Engineer: The target is a YcfA family protein: MSKLPVVSGKELVNALEKVGFVVVRQKGSHVSLQKITSEGTYRTVVPLHTKLAKGTLLDILHQTGLSKEELIDLL

The starting binder is a nanobody: QLQLVESGGGLVQAGGSLRLSCTASGSYEIMGWFRQGPGKEREFVAVINREVGSTYYVDSVKGRFTISRDNAKNTLYLQMNSLKSEDTAVYYCAADVYIGGKYYIYWGKGTRVTVSS

Here is the predicted structure of the unmutated complex.
């Protein structure tokens, strides 16, 4: 099984922006992002930690529809 | 219900330019353009956030299309330059709106763009 990458909040935001997410709010230590599609809108909140907890990263991947492999390719 | 009214479509020669408009009847958080070519699925073109103005474009239109908005007029624009025959499609305005604790996507009826060679 592929290992989950270790990423910062900033790195994850940058990766999401490459695949159609846009920042909709930037407040405190959290960034809200959305991606509109023909079938619906994906939404997530990324904490700007220097190292995201694995559980947090997995939740964001689920919310955004990104696979681990896709994220690795965007880093 | 939010209503989206597109305008500005038409017939244009390849290499030409066209400006699409979409006026929204109410509040939105994010708006964008999608298009559907003959026999194809609806595809994403560009999106802009109302408050921050963040944008994203599909690769095939980068450098040629510019999305913008006029918050005072509640209107979304798509400036399309260097048009190609593959840009021929019905262009749909879409908006994401938060109402009653839920998010909804609203669609306009579309405006037709035909690029002739």
């Amino acid at each position: 099984m592929s290992k989950l990458p270790v990423v910062s909040g900033k790195e994850l935001v940058n990766a999401l922006e490459k695949v159609g997410f846009v920042v909709v709010r930037q407040k405190g230590s959290h960034v809200s992002l959305q991606k509109i599609t023909s079938e619906g809108t994906y939404r997530t909140v990324v904490p700007l930690h220097t190292k995201l907890a694995k559980g947090t990263l997995l939740d964001i991947l689920h919310q955004t529809g990104l696979s681990k492999e896709e994220l690795i390719d965007l880093l | 219900q939010l209503q989206l009214v597109e305008s500005g479509g038409g017939l244009v020669q390849a290499g030409g330019s066209l400006r699409l408009s979409c006026t929204a009847s109410g509040s939105y958080e994010i708006m964008g353009w999608f298009r559907q070519g003959p026999g194809k699925e609806r595809e994403f073109v560009a999106v802009i956030n109302r408050e921050v103005g963040s944008t994203y474009y599909v690769d095939s239109v980068k450098g040629r299309f510019t999305i913008s908005r006029d918050n005072a007029k509640n209107t979304l624009y798509l400036q399309m330059n260097s048009l190609k025959s593959e840009d021929t499609a019905v262009y749909y305005c879409a908006a994401d709106v938060y109402i009653g604790g839920k998010y909804y996507i609203y669609w306009g009826k579309g405006t037709r763009v035909t690029v002739s060679s």

How does it sit, numbering each chain sequentially rather than by an antibody scheme?

Analyst: All structures and binding effects here are model predictions, so experiments might show something different. The nanobody lies across the target's strands and adjoining loops. Its Ile30, Asn49 and Ser54 cover target Val22 to Val24, with Tyr56 nearby at the end of a target helix. Its Phe34, Val47, Ile105 and Trp107 gather around target Ile36 to Gly40. Binder Glu29 pairs with target Arg25, while binder Asp96 and Tyr103 meet target Arg43.

Engineer: If Ser54 to Trp were the only difference from the start, would predicted binding remain the same?

Analyst: No, it would fall sharply. Serine rests against target Val22 and hydrogen-bonds to the Val23 backbone. With tryptophan, no reliable bound arrangement emerges. The large ring probably cannot fit where a small hydroxyl approaches the strand.

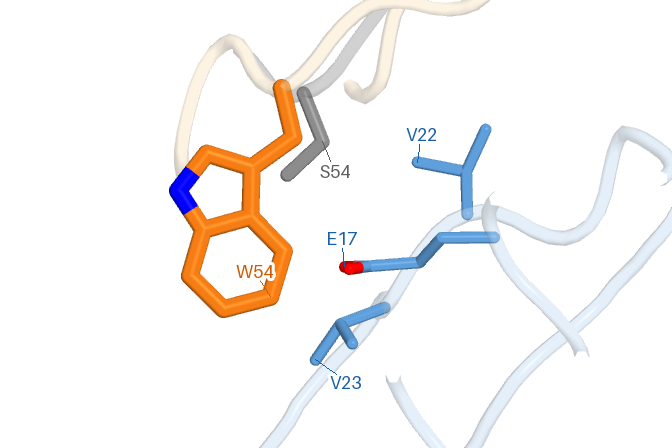
Binder Ser54 to Trp, with the old side chain gray, the new one orange, and target Glu17, Val22 and Val23 blue. The close-ups each come from a single predicted structure, whose polar contacts are dashed; the text follows the consensus of the predictions, so the two can differ.

Engineer: Does Asp96 to Glu improve predicted binding, or is it a liability?

Analyst: It's a severe liability. Aspartate touches and hydrogen-bonds to target Thr41 and forms a salt bridge with Arg43. Glutamate keeps the charge, yet this candidate cannot be placed with confidence, which suggests that side-chain length matters here.

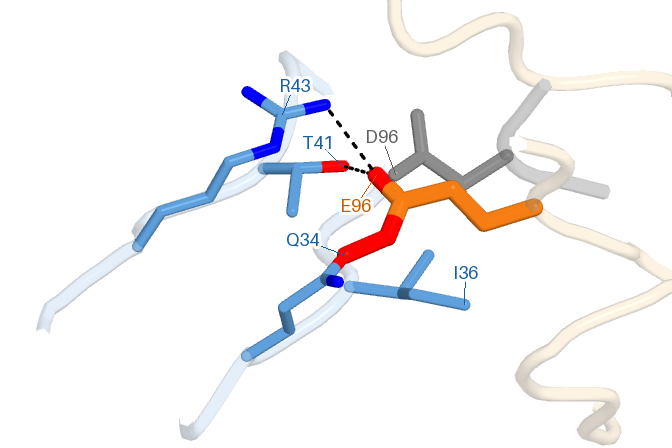
Binder Asp96 to Glu beside target Gln34, Ile36, Thr41 and Arg43.

Engineer: Is Ile105 to Glu bad news for binding?

Analyst: Yes, the prediction is much worse. Isoleucine lies against target Ile36 and Gly40, while glutamate leaves the docking uncertain. One plausible cost is partly burying a charge with no partner to offset it.

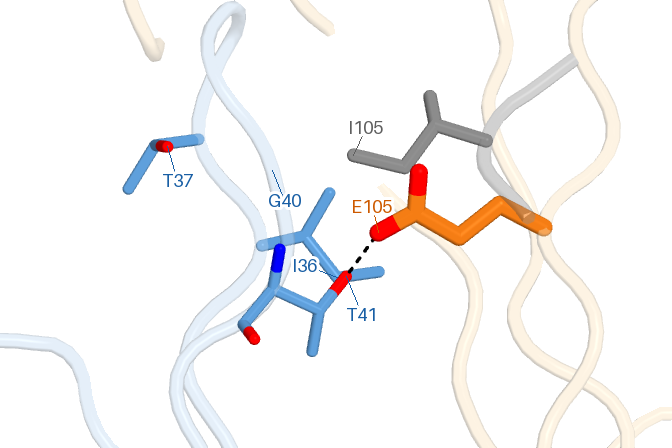
Binder Ile105 to Glu beside target Ile36, Thr37, Gly40 and Thr41.

Engineer: With Ile105 to Gln as the only difference, would binding stay the same?

Analyst: No, it is predicted to rise greatly. Glutamine gives up the contact with target Ile36, keeps Gly40 and adds a hydrogen bond to the Thr37 backbone. Its neutral amide can donate a hydrogen bond, unlike isoleucine or charged glutamate, which may explain the gain. This candidate becomes the running best.

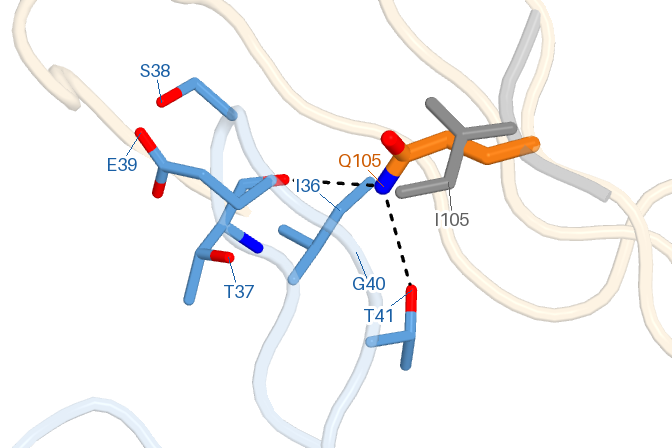
Binder Ile105 to Gln beside the target stretch from Ile36 to Thr41.

Engineer: Does adding Glu29 to Ile help binding or hurt it?

Analyst: It helps, according to the prediction. Glutamate has a salt bridge with target Arg25 and a hydrogen bond to Gln34, and isoleucine trades both for contact with Val24. Exposed polar pairs compete with water, so covering a hydrophobic valine may be worth more. Ile29 joins Gln105 in the running best.

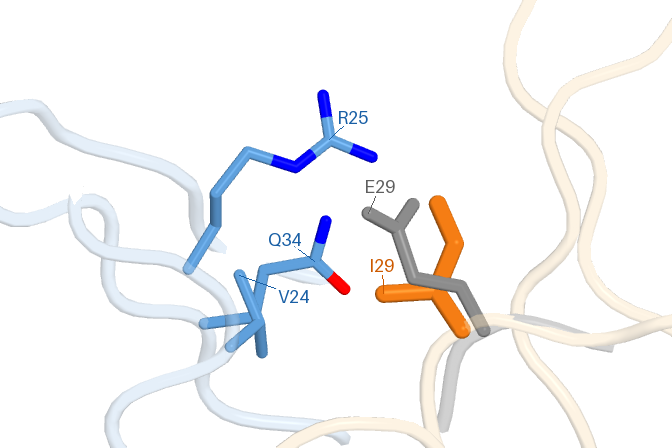
Binder Glu29 to Ile beside target Val24, Arg25 and Gln34.

Engineer: Is Gln105 to Leu bad news for predicted binding?

Analyst: Yes, very bad. In the running best, glutamine touches target Gly40 and hydrogen-bonds to both Thr41 and the Thr37 backbone. Leucine meets only target Ile36, which binder Phe44 now touches too. That hydrophobic contact apparently cannot make up for the lost hydrogen bonds.

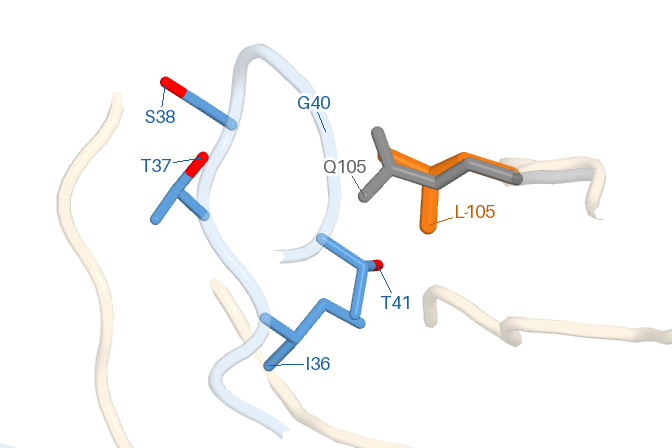
Binder Gln105 to Leu beside target Ile36, Thr37, Gly40 and Thr41.

Engineer: If Asp96 to Glu were made in the current running best, would binding be unchanged?

Analyst: No, it would be expected to decrease. In this background glutamate reproduces aspartate's interactions, including the hydrogen bond to target Thr41 and the salt bridge with Arg43. The contacts therefore don't explain the loss.

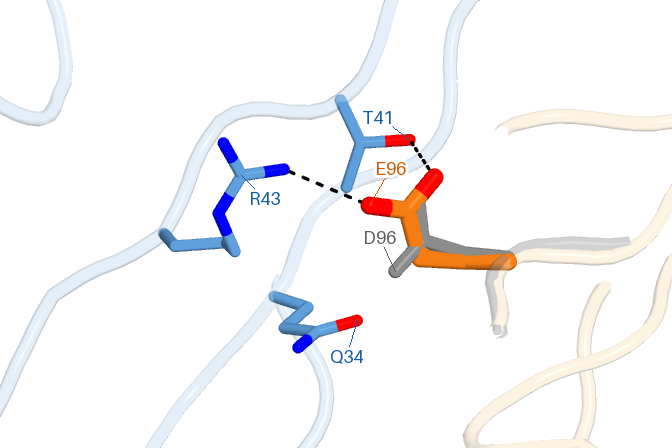
Binder Asp96 to Glu beside target Gln34, Thr41 and Arg43.

Engineer: Is Ile30 to Ala an improvement or a liability?

Analyst: It's a major liability for modelled binding. In the running best, Ile30 leans on target Ile36, and trimming it to a methyl group leaves no convincing complex. Its hydrophobic bulk probably fills space against the target's strands, and it may also support the nanobody's own loop.

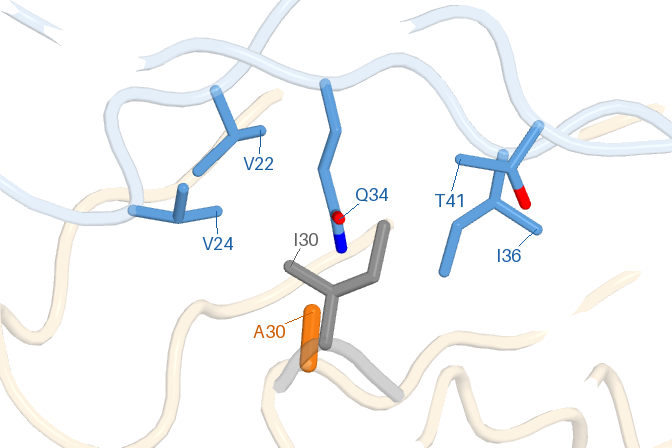
Binder Ile30 to Ala beside target Val22, Val24, Gln34 and Ile36.

Engineer: Would Tyr103 to Arg be bad news for binding?

Analyst: Yes, predicted binding drops steeply. Tyrosine lies against target Arg43, and with arginine in its place the binder's position becomes uncertain. An aromatic ring is a good surface for an arginine to rest on, whereas another positive charge may repel it.

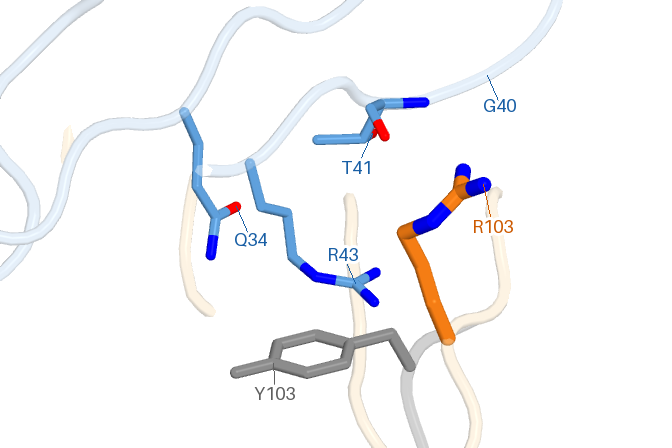
Binder Tyr103 to Arg beside target Gln34, Thr41 and Arg43.

Engineer: If Tyr56 to Gly were the sole change, would predicted binding hold steady?

Analyst: No, it would decrease greatly. Tyrosine covers target Lys18, Val19 and Gly20 where the helix ends, and hydrogen-bonds to the Lys18 backbone. The glycine candidate has no dependable docking. Losing the whole side chain is the likely cause, perhaps along with a looser backbone.

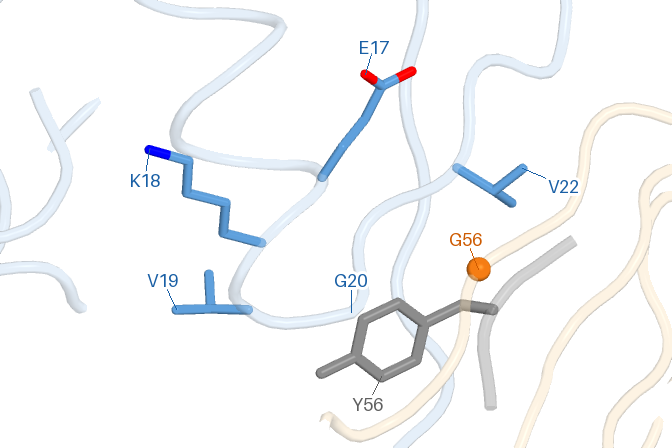
Binder Tyr56 to Gly beside target Lys18, Val19 and Gly20.

Engineer: Does Gln105 to His strengthen binding or weaken it?

Analyst: It weakens predicted binding. Histidine touches target Ile36 and Gly40 but lacks glutamine's hydrogen bonds to Thr37 and Thr41. Polarity alone seems insufficient, since a rigid ring may not put its nitrogens where the flexible amide reaches.

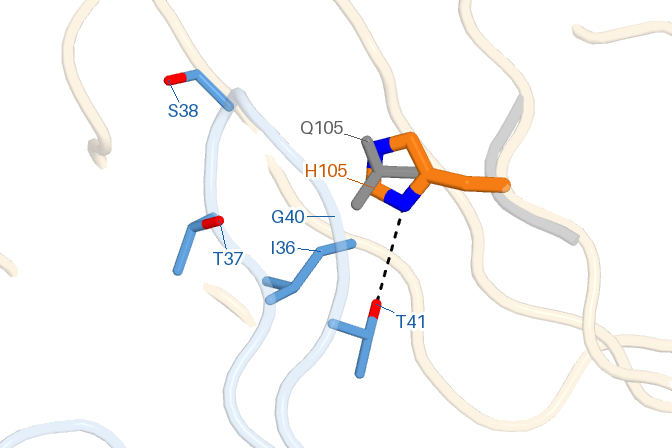
Binder Gln105 to His beside target Ile36, Thr37, Gly40 and Thr41.

Engineer: Is Asp96 to Ala bad news for the binder?

Analyst: Yes, computed binding is worse. Alanine still touches target Thr41 but loses the hydrogen bond to it and the salt bridge with Arg43. Elsewhere, binder Ile29 gains contact with target Gln34, and binder Gln105 reaches target Ile36 and hydrogen-bonds to the Thr41 backbone. These gains apparently fall short of replacing the carboxylate.

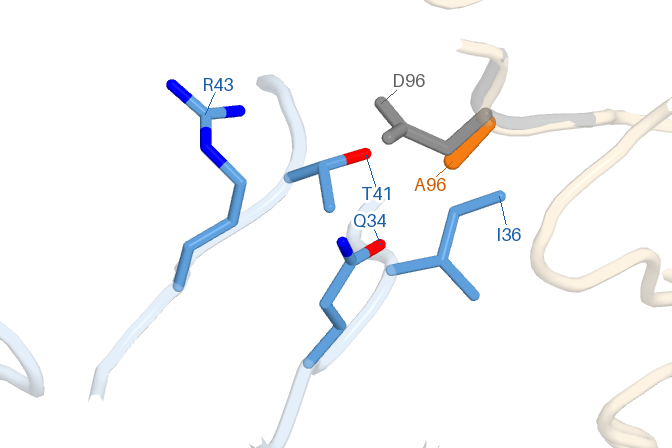
Binder Asp96 to Ala beside target Gln34, Ile36, Thr41 and Arg43.

Engineer: Would binding remain the same with just Asn49 to Leu?

Analyst: No, a large decrease is predicted. Asparagine sits against target Val24, so a hydrophobic replacement might look suitable, but leucine yields no trustworthy placement. The site may be too tight for its branched end, or may need a polar group beside the target's backbone.

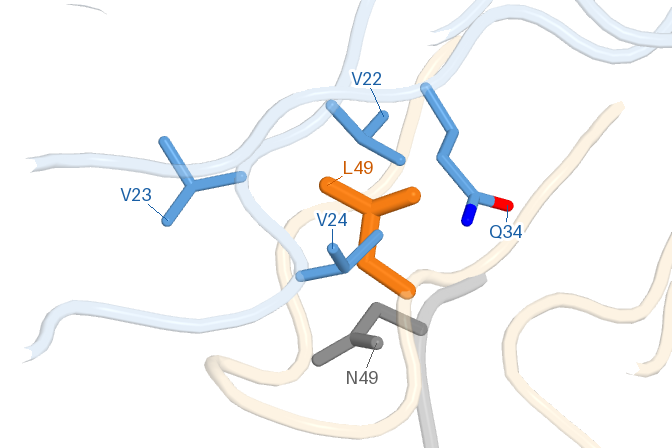
Binder Asn49 to Leu, laid onto the earlier design's pose, beside target Val22, Val23 and Val24.

Engineer: Does Tyr103 to Glu improve binding, or is it a liability?

Analyst: It's a serious liability in the prediction. Glutamate keeps tyrosine's contact with target Arg43, adds a salt bridge to it and hydrogen-bonds to Gln34. Binder Ile30 also shifts from target Ile36 to Val22. These contacts don't readily explain the loss, though with arginine also faring badly, the ring itself may be what matters.

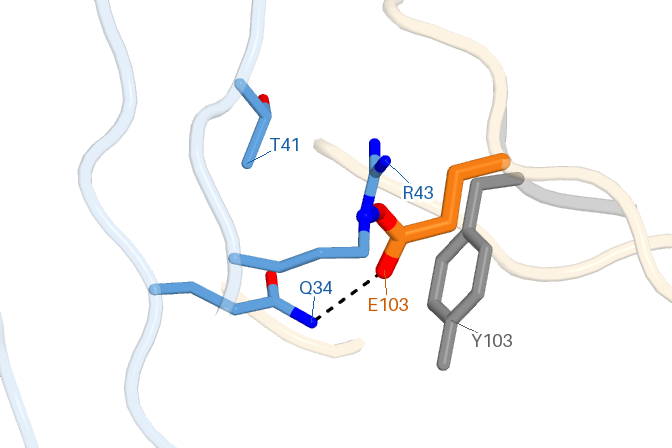
Binder Tyr103 to Glu beside target Gln34, Thr41 and Arg43.

Engineer: Is Tyr56 to Arg bad news for binding?

Analyst: Yes, it is expected to be far weaker. Arginine retains target Gly20 but loses Val19 and Lys18, including the backbone hydrogen bond, while binder Ile30 picks up target Val22. A flexible, charged chain seems a poor substitute for a broad ring over this helix end.

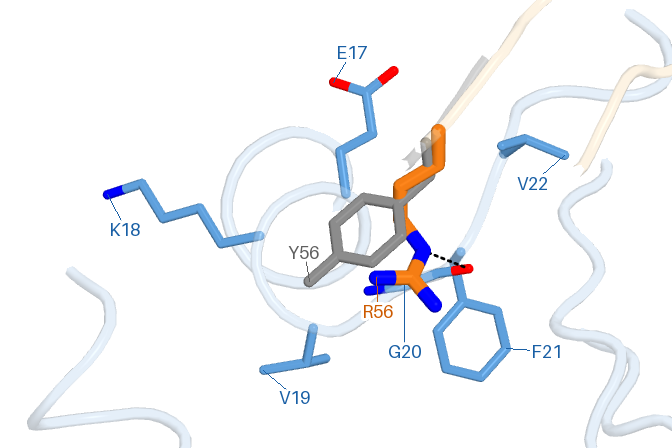
Binder Tyr56 to Arg beside the target stretch from Glu17 to Val22.

Engineer: If Ile29 to Pro were the only difference from the running best, would predicted binding stay level?

Analyst: No, it would fall a long way. Isoleucine touches target Val24, whereas the proline candidate has no clearly defined binding position. Proline restricts the backbone and removes its amide hydrogen, so it may distort this binder loop.

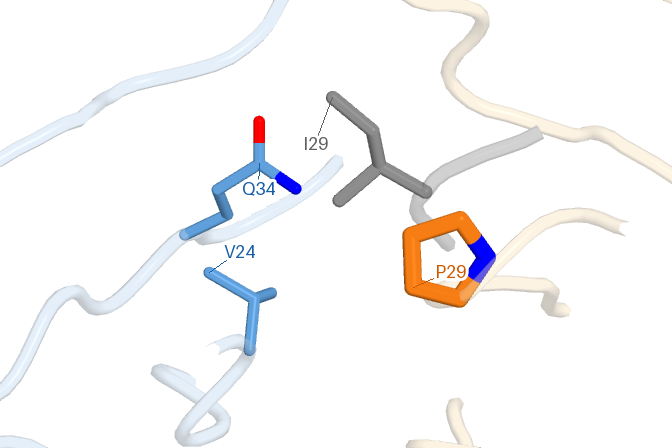
Binder Ile29 to Pro beside target Val24 and Gln34.

Engineer: Does Gln105 to Glu help or hinder binding?

Analyst: It greatly hinders predicted binding. Glutamine hydrogen-bonds to target Thr41 and the Thr37 backbone, while glutamate again gives no credible complex. Their shapes are nearly identical, which points to the added charge, the missing hydrogen-bond donor, or both.

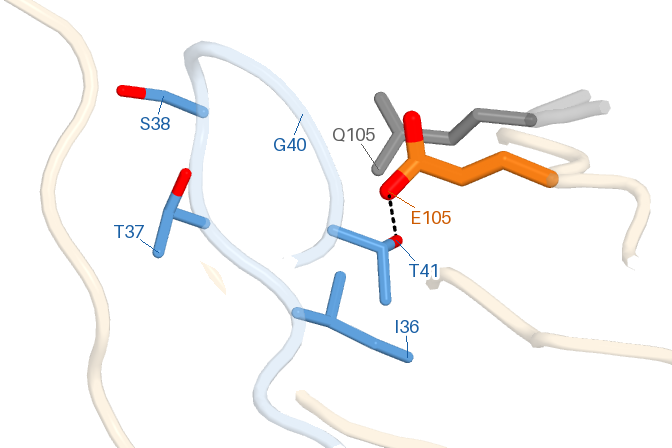
Binder Gln105 to Glu beside target Ile36, Thr37, Gly40 and Thr41.

Engineer: Is Asn49 to Ser bad news for predicted binding?

Analyst: No, it's good news. Serine keeps the contact with target Val24 and adds a hydrogen bond to the Val23 backbone. Binder Ile30 exchanges target Ile36 for Val22 and Val24, and binder Val47 also reaches target Val22. A smaller polar side chain may let the surfaces settle closer, consistent with leucine's poor showing. Ser49 is carried forward.

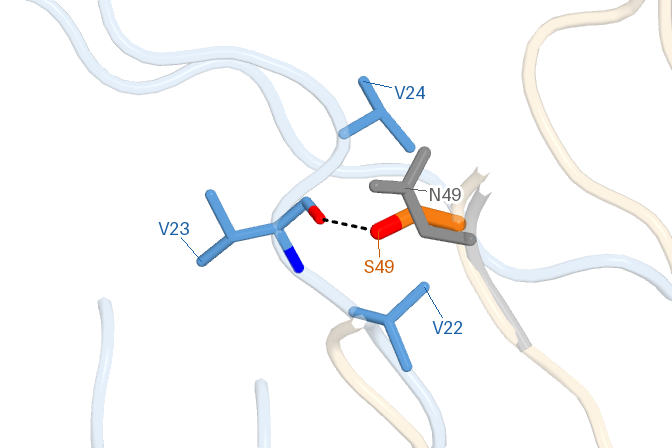
Binder Asn49 to Ser beside target Val22, Val23 and Val24.

Engineer: Which candidate ranks best overall?

Analyst: The one combining Glu29 to Ile, Asn49 to Ser and Ile105 to Gln. Its predicted binding is far better than the start's, and its interface is modelled with confidence.

Its sequence is: QLQLVESGGGLVQAGGSLRLSCTASGSYIIMGWFRQGPGKEREFVAVISREVGSTYYVDSVKGRFTISRDNAKNTLYLQMNSLKSEDTAVYYCAADVYIGGKYYQYWGKGTRVTVSS

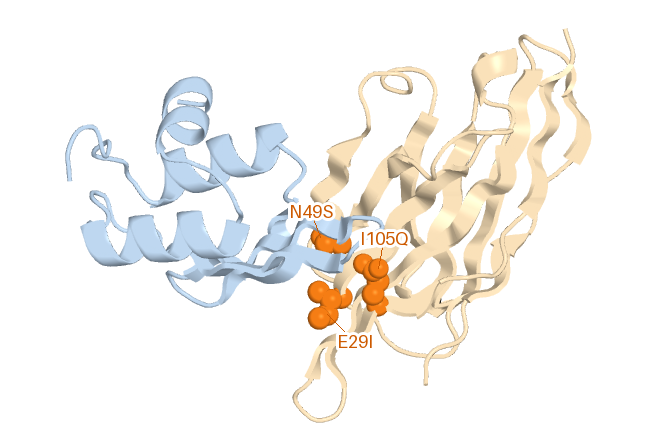
The whole final complex, with the target pale blue, the binder pale orange and the side chains that differ from the start as orange spheres.

Engineer: What does this target want from a binder?

Analyst: The predictions favor hydrophobic cover for target Val22 and Val24, supplied by binder Ile29 and Ile30, alongside small serines at 49 and 54 that hydrogen-bond to the target's Val23 backbone. They favor a neutral amide at binder 105 for target Thr37 and Thr41, and a short carboxylate at binder 96 for target Thr41 and Arg43. Tyrosines are preferred at binder 56, over the helix end, and at 103, against target Arg43. Binder Phe34, Val47, Val52 and Trp107 also make contact, though no replacement tests them.

The predictions disfavor large hydrophobic side chains at binder 49 and 54, proline at 29, trimming 30 to alanine, lengthening or removing the acid at 96, and giving up either tyrosine ring. At 105, aliphatic side chains, glutamate and histidine all trail glutamine. A salt bridge is no guarantee of a gain: predicted binding improves when position 29 loses one and falls sharply when position 103 acquires one.